Antibody Fv variants against a Bacillota LexA repressor

The target is LexA from Bacillota, the repressor of the bacterial SOS response to DNA damage. The site combines loops, a short helical stretch and several strands, with hydrophobic side chains lying among charged ones.

Target sequence: MQQLSPREADILEVIRTSIDAGVVPSVREICARLGIKSTSTVHRYLTSLQEKGYILREDNLNRSIRLPHSEVTRVPVVGTVAAGQPILAEEVIEDYLPVALHGDAKELFALRVRGDSMINVGIFDGDLIVARRCETARNGEIVVALVDDEATVKRFYKENGGYRLQPENDAMEPIYTDHVVVLGRVAALYREF

Starting Fv: VH: EVQLVQSGAEVKKPGASVKVSCKASGYTFTSYVIHWVRQAPGQGLEWIGGIILEINSKYYRRKFQGRVTMTADTSTSTVYMELSSLRSEDTAVYYCARGAIFEGSSSLVFGYWGQGTLVTVSS VL: DVQVTQSPSSLSASVGDRVTITCRSSQSVYESNGKYFSSWYLHKPGKAPQLLIYDASTRASGVPDRFSGSGSGTDFTLTISSLQPEDFATYYCLQFIKKLWTFGQGTKVEIK

Predicted starting complex, target first:
Amino acid sequence: MQQLSPREADILEVIRTSIDAGVVPSVREICARLGIKSTSTVHRYLTSLQEKGYILREDNLNRSIRLPHSEVTRVPVVGTVAAGQPILAEEVIEDYLPVALHGDAKELFALRVRGDSMINVGIFDGDLIVARRCETARNGEIVVALVDDEATVKRFYKENGGYRLQPENDAMEPIYTDHVVVLGRVAALYREF
Amino acid sequence: EVQLVQSGAEVKKPGASVKVSCKASGYTFTSYVIHWVRQAPGQGLEWIGGIILEINSKYYRRKFQGRVTMTADTSTSTVYMELSSLRSEDTAVYYCARGAIFEGSSSLVFGYWGQGTLVTVSS
Amino acid sequence: DVQVTQSPSSLSASVGDRVTITCRSSQSVYESNGKYFSSWYLHKPGKAPQLLIYDASTRASGVPDRFSGSGSGTDFTLTISSLQPEDFATYYCLQFIKKLWTFGQGTKVEIK
Repeated sequence: MQQLSPREADILEVIRTSIDAGVVPSVREICARLGIKSTSTVHRYLTSLQEKGYILREDNLNRSIRLPHSEVTRVPVVGTVAAGQPILAEEVIEDYLPVALHGDAKELFALRVRGDSMINVGIFDGDLIVARRCETARNGEIVVALVDDEATVKRFYKENGGYRLQPENDAMEPIYTDHVVVLGRVAALYREF
Repeated sequence: EVQLVQSGAEVKKPGASVKVSCKASGYTFTSYVIHWVRQAPGQGLEWIGGIILEINSKYYRRKFQGRVTMTADTSTSTVYMELSSLRSEDTAVYYCARGAIFEGSSSLVFGYWGQGTLVTVSS
Repeated sequence: DVQVTQSPSSLSASVGDRVTITCRSSQSVYESNGKYFSSWYLHKPGKAPQLLIYDASTRASGVPDRFSGSGSGTDFTLTISSLQPEDFATYYCLQFIKKLWTFGQGTKVEIK
């Protein structure tokens, strides 16, 4: 794939996030989300993204942006991750999960949820979450982060000169740290019954 | 004030589809699960399924899988439940409900409810 | 194939009576930090259901002290210590079991 500029990557992430949430964004919404004042600027970036193969759209149709779809992506299911070990190293991959999410399989991994730290948002022990690999996150996002040699699922906040990893469980305390290793942003959940 | 306002009553023929809307206000829309519950005449409450809006994850009771689709529009803060291949036994009042009482609640209970939407399936 | 059964299915009572409704499930209700995901709702015709009790025993905001809940595992109880005129309704328990929400069949409380 062709390389993206920082501005193109920001716009693509807004599109991916919106479509993953079931909403096709308009140009004005992209402007608002990124603080871009000119719709013509966003149109140029959308044209560039389309030419590079990252999006599809219909000419003159509002809300026509789509992602190029891979119908099924085999996503590595990871086990216990140790400090200094790559998240997708062969020794941490336990299985593969077929999912219908947009993007490269190398950008995705799955993790079995252990414990109850996210029950307020409907994520329960034994659920299988799918995350997009990333090293940073925005405030309020649900992330997979490495804490004391274990992957954990929490809300991410950068605040007060450090980081807060917030559980979504009334009985659990946040984790405060000066250093956080973000492994990915949660994009989907698969639940077995 | 948290509010869930549903679309109006529908009359449908067997085999058709219905799409009920639930517009949310007074809270951060994507932070909570939305559930759908129905009550057929003379029957108890029945959970249909739910949608975790933030991660677009949907879970349906087995008897509805294949016939129900839950979607959302974050720009209008509205959740939709579509039920297809309607039968007379699908005649019911359909409710949406928010899955928590307040921000940070540890319990996924149905604290806020829509007013209900009557769907009548008759030939 | 989770089963959730309320007892009784209906009852007749007078204002001032003590009422007890039980909810039994075929499998244990989900528990986190000693709190069972078991709740109770009041439902009147033409109205939306109203939350009374959550986490098995916690009253929702604005619910009178006469309502109480208890129980663990598979067996839960709603108690109304002294019925009032507004309490004649149908009551439902809701249990979270194997990651699914299941209502009991309901208990209709009628005026004697």

The starting heavy CDR2 lies against target I142, R155, V186 and L189, heavy CDR3 meets N120 and D170, and the light chain covers D116, F124, D127 and F193. Numbering is sequential along each chain; antibody residues are marked heavy or light, and unmarked ones belong to LexA. All structures and outcomes here are computed, with a score of the predicted interface deciding each comparison in place of an experiment.

The first design, heavy I52Y + heavy G104R, scores about level with the start and is not kept. The tyrosine adds V121 to the isoleucine's contact with G122. The arginine trades glycine's backbone hydrogen bond to N120 for a salt bridge with E168, but sits near the positive R155, so attraction and repulsion may offset each other.

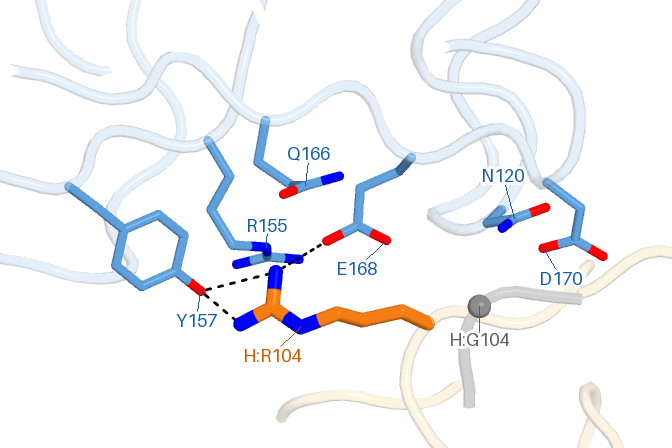
Heavy G104R near target N120, R155 and E168, with the old residue gray, the new one orange and target residues blue. In every panel, a dashed line is a polar contact in that particular model; the text goes by what most predictions agree on, which may be fewer bonds.

Heavy E54P + light N33L gives a large predicted loss. The glutamate rests on I142 and pairs with R155, while the asparagine touches A171. The variant cannot be placed reliably, so its contacts are unknown. Proline removes the charge and constrains the backbone, either of which could hurt, though the two swaps are not separated.

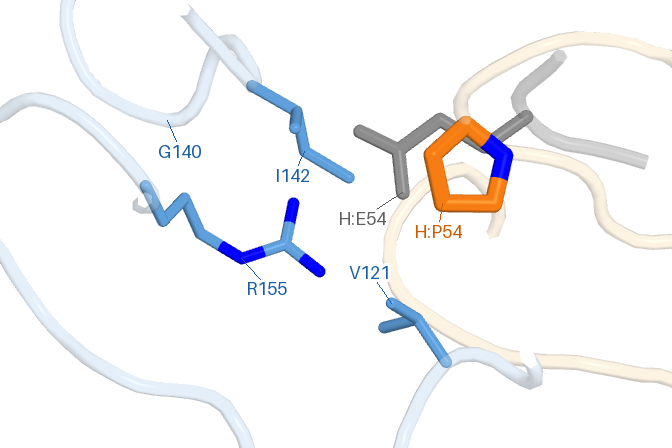
Heavy E54P with target V121, I142 and R155.

Light K99Y is inferior by the score. The lysine forms a salt bridge with D127, despite lying close to R191. Tyrosine keeps the hydrogen bond to the D125 backbone and leans on F124 and R191, but gives up the salt bridge and the F193 contact. The charge pair seems worth more here than an aromatic ring.

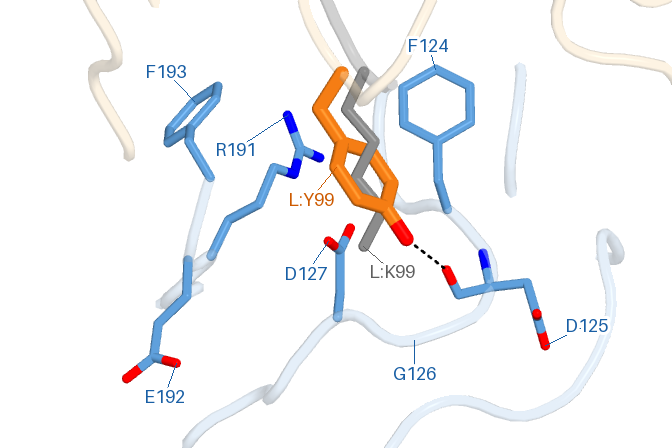
Light K99Y among target F124, D125, D127 and R191.

With heavy Y59R + light Y30F, the modelled interaction gets much weaker, and no dependable pose emerges. Heavy Y59 lies across L189, R191 and F193, where arginine would bring a like charge toward R191. At light position 30, phenylalanine retains the ring that meets F124 but lacks the hydroxyl for bonding to D116. Either change could be responsible.

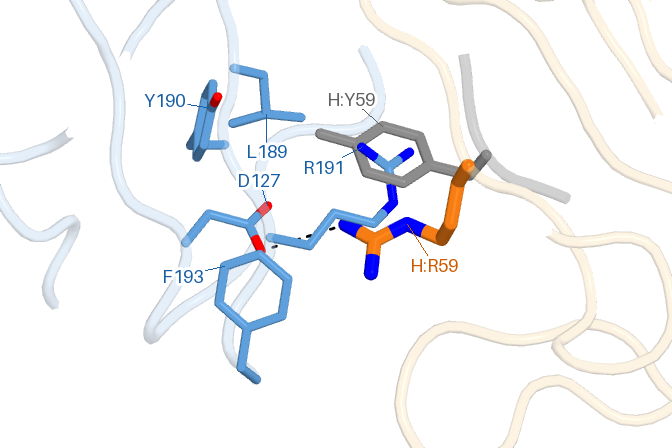
Heavy Y59R beside target L189, R191 and F193.

Light L100F is predicted to be tolerated, with no real gain, so the start remains the best design so far. Leucine and phenylalanine both sit against F193, while neighbouring light K99 loses its own contact with that ring. The larger side chain appears to add little.

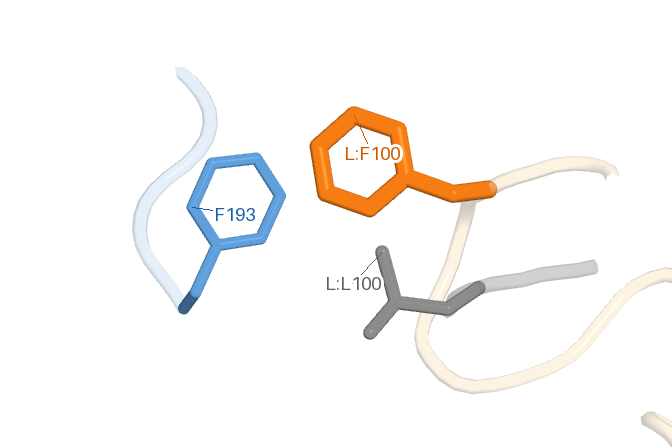
Light L100F and target F193.

Heavy E54L + heavy Y59D is predicted to destabilize the complex severely, leaving its geometry uncertain. Leucine cannot replace the salt bridge to R155, and aspartate puts a short, charged group where tyrosine covers L189 and F193. Both are plausible costs.

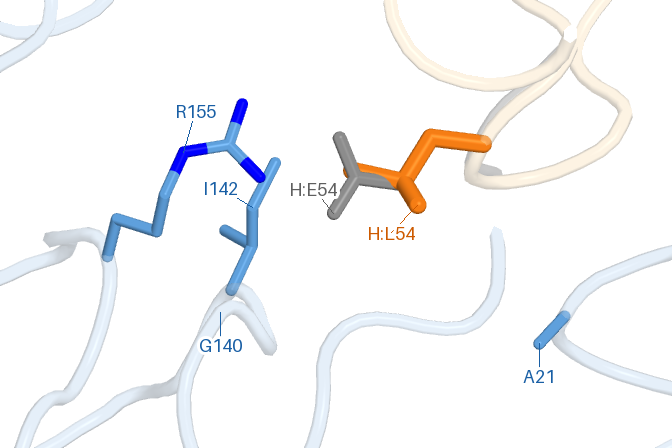
Heavy E54L with target G140, I142 and R155.

Heavy E54F, on its own, brings a large predicted loss. There is no trustworthy pose to inspect, but a single swap here is evidently enough to upset the model. A ring might suit I142, yet it cannot supply the negative charge that pairs with R155, and it may also be too bulky.

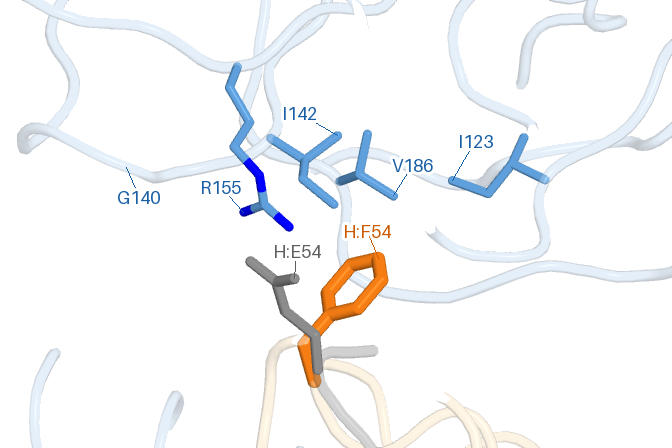
Heavy E54F laid onto the earlier design's pose, near target I142, R155 and V186.

Heavy S57R + light F37Y is far inferior by the score. In the start, the serine hydrogen-bonds to the L189 backbone and the phenylalanine rests on I119. A long arginine could crowd the strand, or the added hydroxyl could sit poorly by I119, but the variant's placement is too uncertain to say.

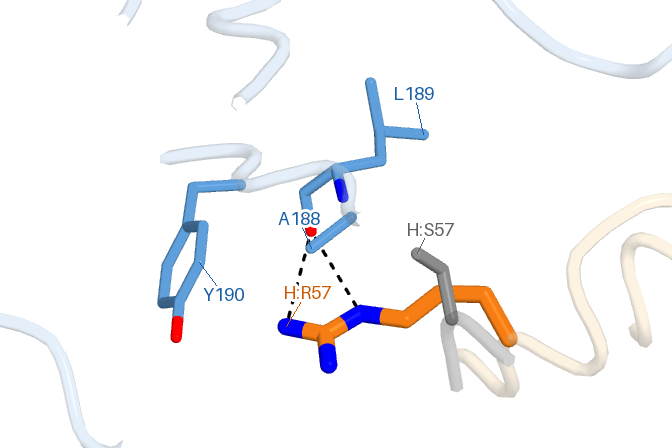
Heavy S57R along target A188, L189 and Y190.

Heavy Y59I yields a predicted gain and becomes the best design so far. Isoleucine keeps the contacts with R191 and F193 and leaves L189, against which heavy S57 now settles; light K99 loses touch with F193. A compact hydrophobic side chain may fit this edge more easily, though the contacts alone do not explain the gain.

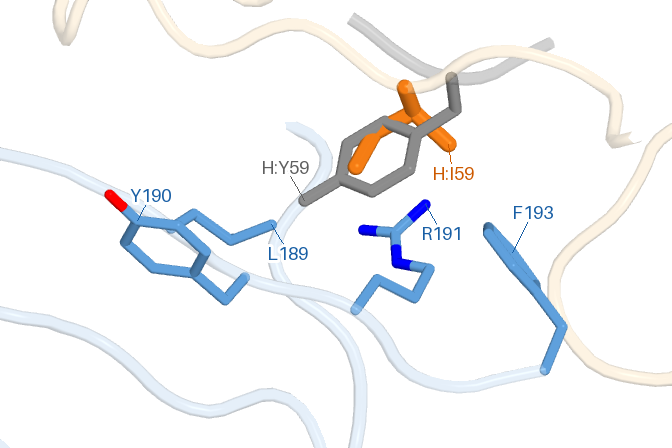
Heavy Y59I beside target L189, R191 and F193.

On that background, heavy I55L + heavy G99K makes the modelled interaction stronger, and both swaps are carried forward. Where isoleucine meets only V186, leucine spans I123, V186 and L189. The glycine has no steady contact, whereas lysine reaches along N120 and forms a salt bridge with D170. The pose also shifts: heavy Y32 meets N120 and the heavy F102 backbone bonds to D170, while heavy S57 leaves L189 and heavy I59 leaves R191. Fuller hydrophobic packing and the new charge pair could both contribute.

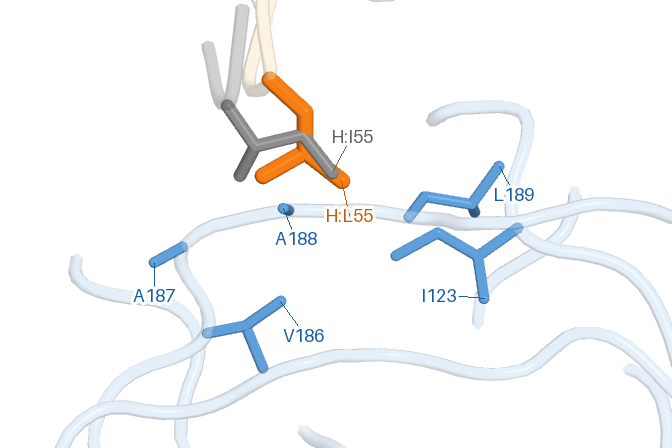
Heavy I55L among target I123, V186 and L189.

Heavy L55R + heavy F102Y is predicted to be highly damaging, and the model finds no convincing arrangement. Arginine would carry a charge into the nonpolar patch of I123, V186 and L189. That looks the likelier cause, since heavy F102 bonds to D170 through its backbone, but neither swap is tested alone.

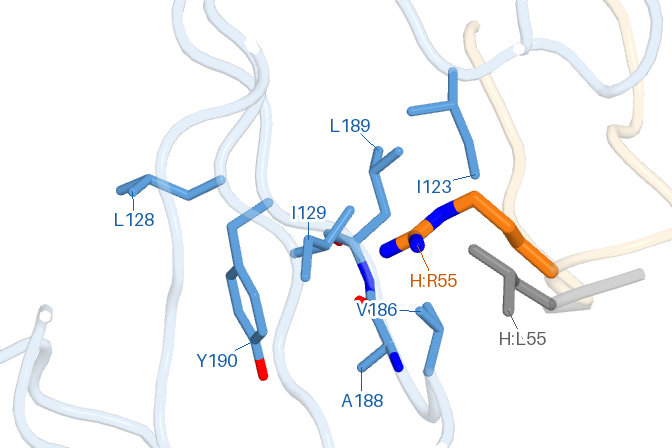
Heavy L55R laid onto the earlier design's pose, near target I123, V186 and L189.

For heavy E54G + heavy K99S, the predicted loss is large. Glycine gives up V121, I142 and the pairing with R155, and merely grazes D20 and A21. Serine holds neither N120 nor D170, and the heavy F102 bond to D170 goes too. Removing both salt bridges at once probably accounts for much of the drop.

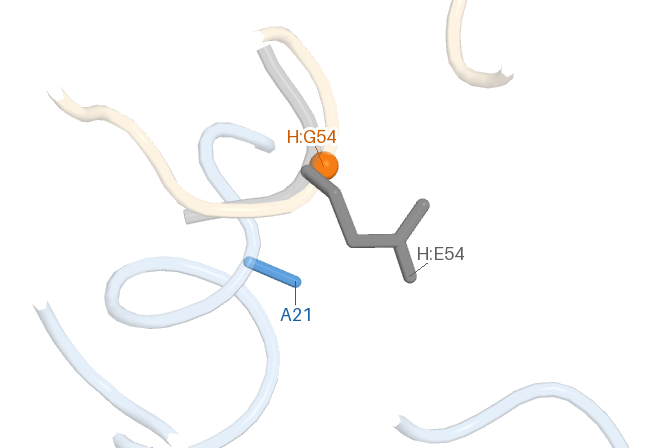
Heavy E54G and target A21, with the old binder laid onto the new pose.

Heavy S31Q leaves the score essentially unchanged and is not adopted. Serine and glutamine alike only brush N120, V121, R155 and E168, so the extra length finds no firm partner.

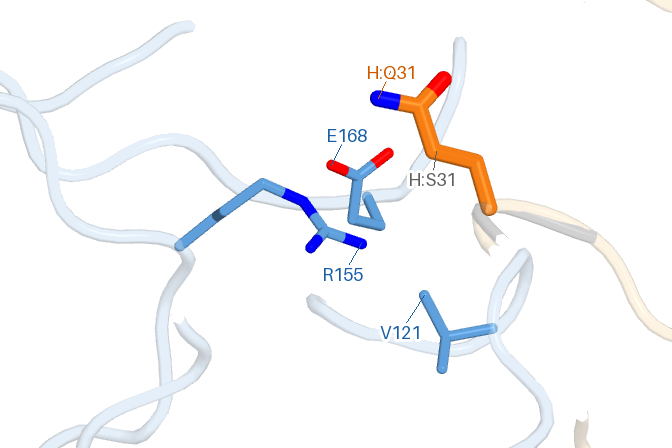
Heavy S31Q near target V121, R155 and E168, with the old binder laid onto the new pose.

Heavy S106P + light F96L is predicted to stabilize the complex, making this the best design so far. The serine only skims I119, N169 and A171, while proline sits against A171 and may stiffen heavy CDR3. Leucine keeps the phenylalanine's contact with F124, although light W101 loses its own, and heavy K99 no longer packs against N120. The gain belongs to the pair.

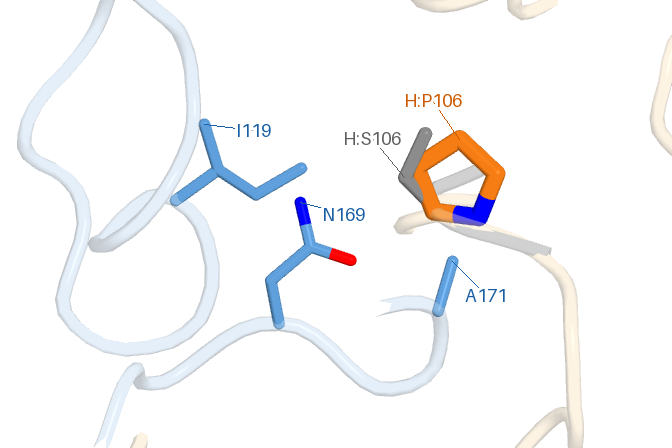
Heavy S106P with target I119, N169 and A171.

Adding heavy I101R + heavy G104W is neutral by the score, and neither swap is retained. Arginine, like the isoleucine, stays at the fringe of D170 and forms no salt bridge. Tryptophan loses glycine's main-chain hydrogen bond with D170 and makes only glancing contact there and at A171. Heavy K99 exchanges its hydrogen bond to N120 for packing. Why the lost bonds cost so little is unclear.

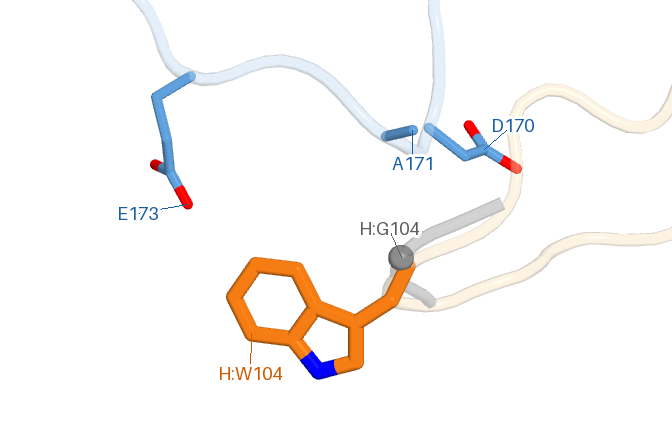
Heavy G104W near target D170, A171 and E173, with the old binder laid onto the new pose.

The modelled interaction gets far weaker with heavy Y32Q + heavy L108T. Glutamine loses the tyrosine's contact with N120, and threonine meets N120 in place of the leucine's hydrophobic partners, I119 and F124. Heavy K99 and heavy F102 also let go of D170. Heavy CDR2 picks up contacts, but apparently too little to make up for a loosened CDR3.

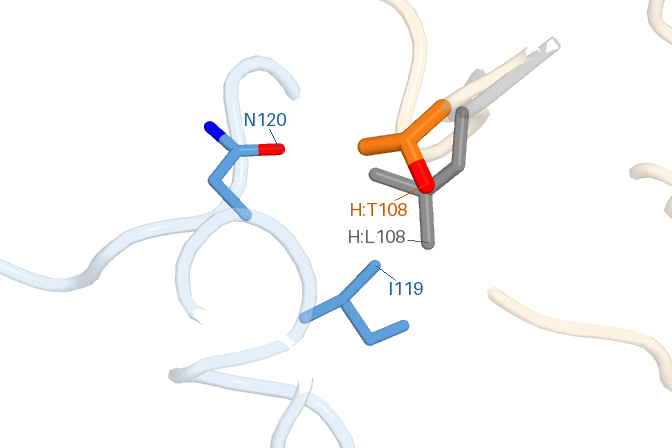
Heavy L108T by target I119 and N120, with the old binder laid onto the new pose.

Heavy V33N comes out as a predicted loss. Valine lies lightly against N120, V121 and G122, and asparagine makes a hydrogen bond to the V121 backbone. However, heavy K99 and heavy F102 lose D170, and heavy Y32 leaves N120. The new bond and some added heavy CDR2 contacts seem to come at the expense of a more valuable network.

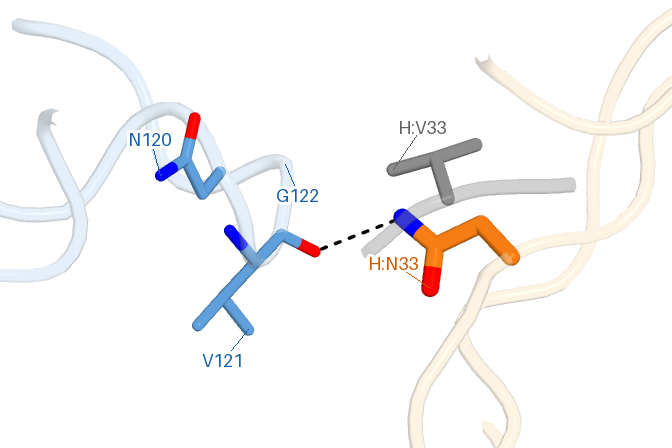
Heavy V33N with target N120, V121 and G122.

The best design overall carries heavy I55L + heavy Y59I + heavy G99K + heavy S106P + light F96L. It is far superior to the start by the score, and its interface is predicted with confidence.

Final Fv: VH: EVQLVQSGAEVKKPGASVKVSCKASGYTFTSYVIHWVRQAPGQGLEWIGGIILELNSKIYRRKFQGRVTMTADTSTSTVYMELSSLRSEDTAVYYCARKAIFEGSPSLVFGYWGQGTLVTVSS VL: DVQVTQSPSSLSASVGDRVTITCRSSQSVYESNGKYFSSWYLHKPGKAPQLLIYDASTRASGVPDRFSGSGSGTDFTLTISSLQPEDFATYYCLQLIKKLWTFGQGTKVEIK

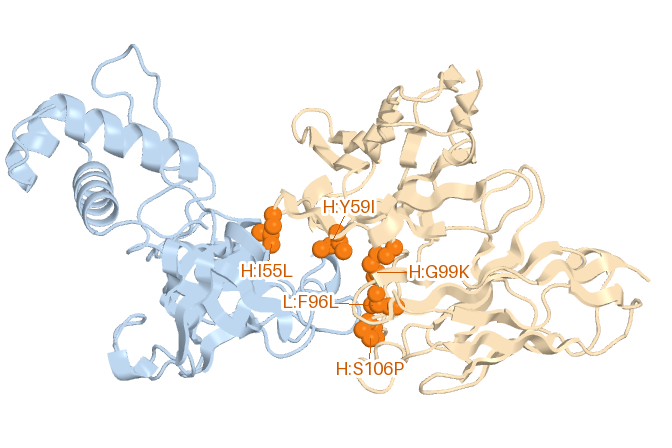
The final complex, with LexA pale blue, the Fv pale orange and side chains that differ from the start as orange spheres.

The predictions favor a binder that answers the charges around this site: glutamate at heavy 54 for R155, lysine at heavy 99 for D170, and lysine at light 99 for D127. Single swaps support heavy E54 and light K99, while the case for heavy K99 rests on paired swaps and on losses that accompany its broken salt bridge.

Between those charges, they favor moderately sized hydrophobic side chains: leucine at heavy 55 for I123, V186 and L189, isoleucine at heavy 59 for F193, and leucine at heavy 108 for I119 and F124. The best design also sets heavy P106 on A171 and light L96 on F124, and keeps light Y30 and light S32 bonded to D116. Of these, only heavy 59 is tested in isolation.

The models argue against removing the salt bridges, putting charged or polar groups on the hydrophobic patches, or gaining a hydrogen bond at the cost of the network around N120 and D170. Extra bulk at heavy 31, 52, 101 and 104 or light 100 brings no predicted advantage in the combinations tried.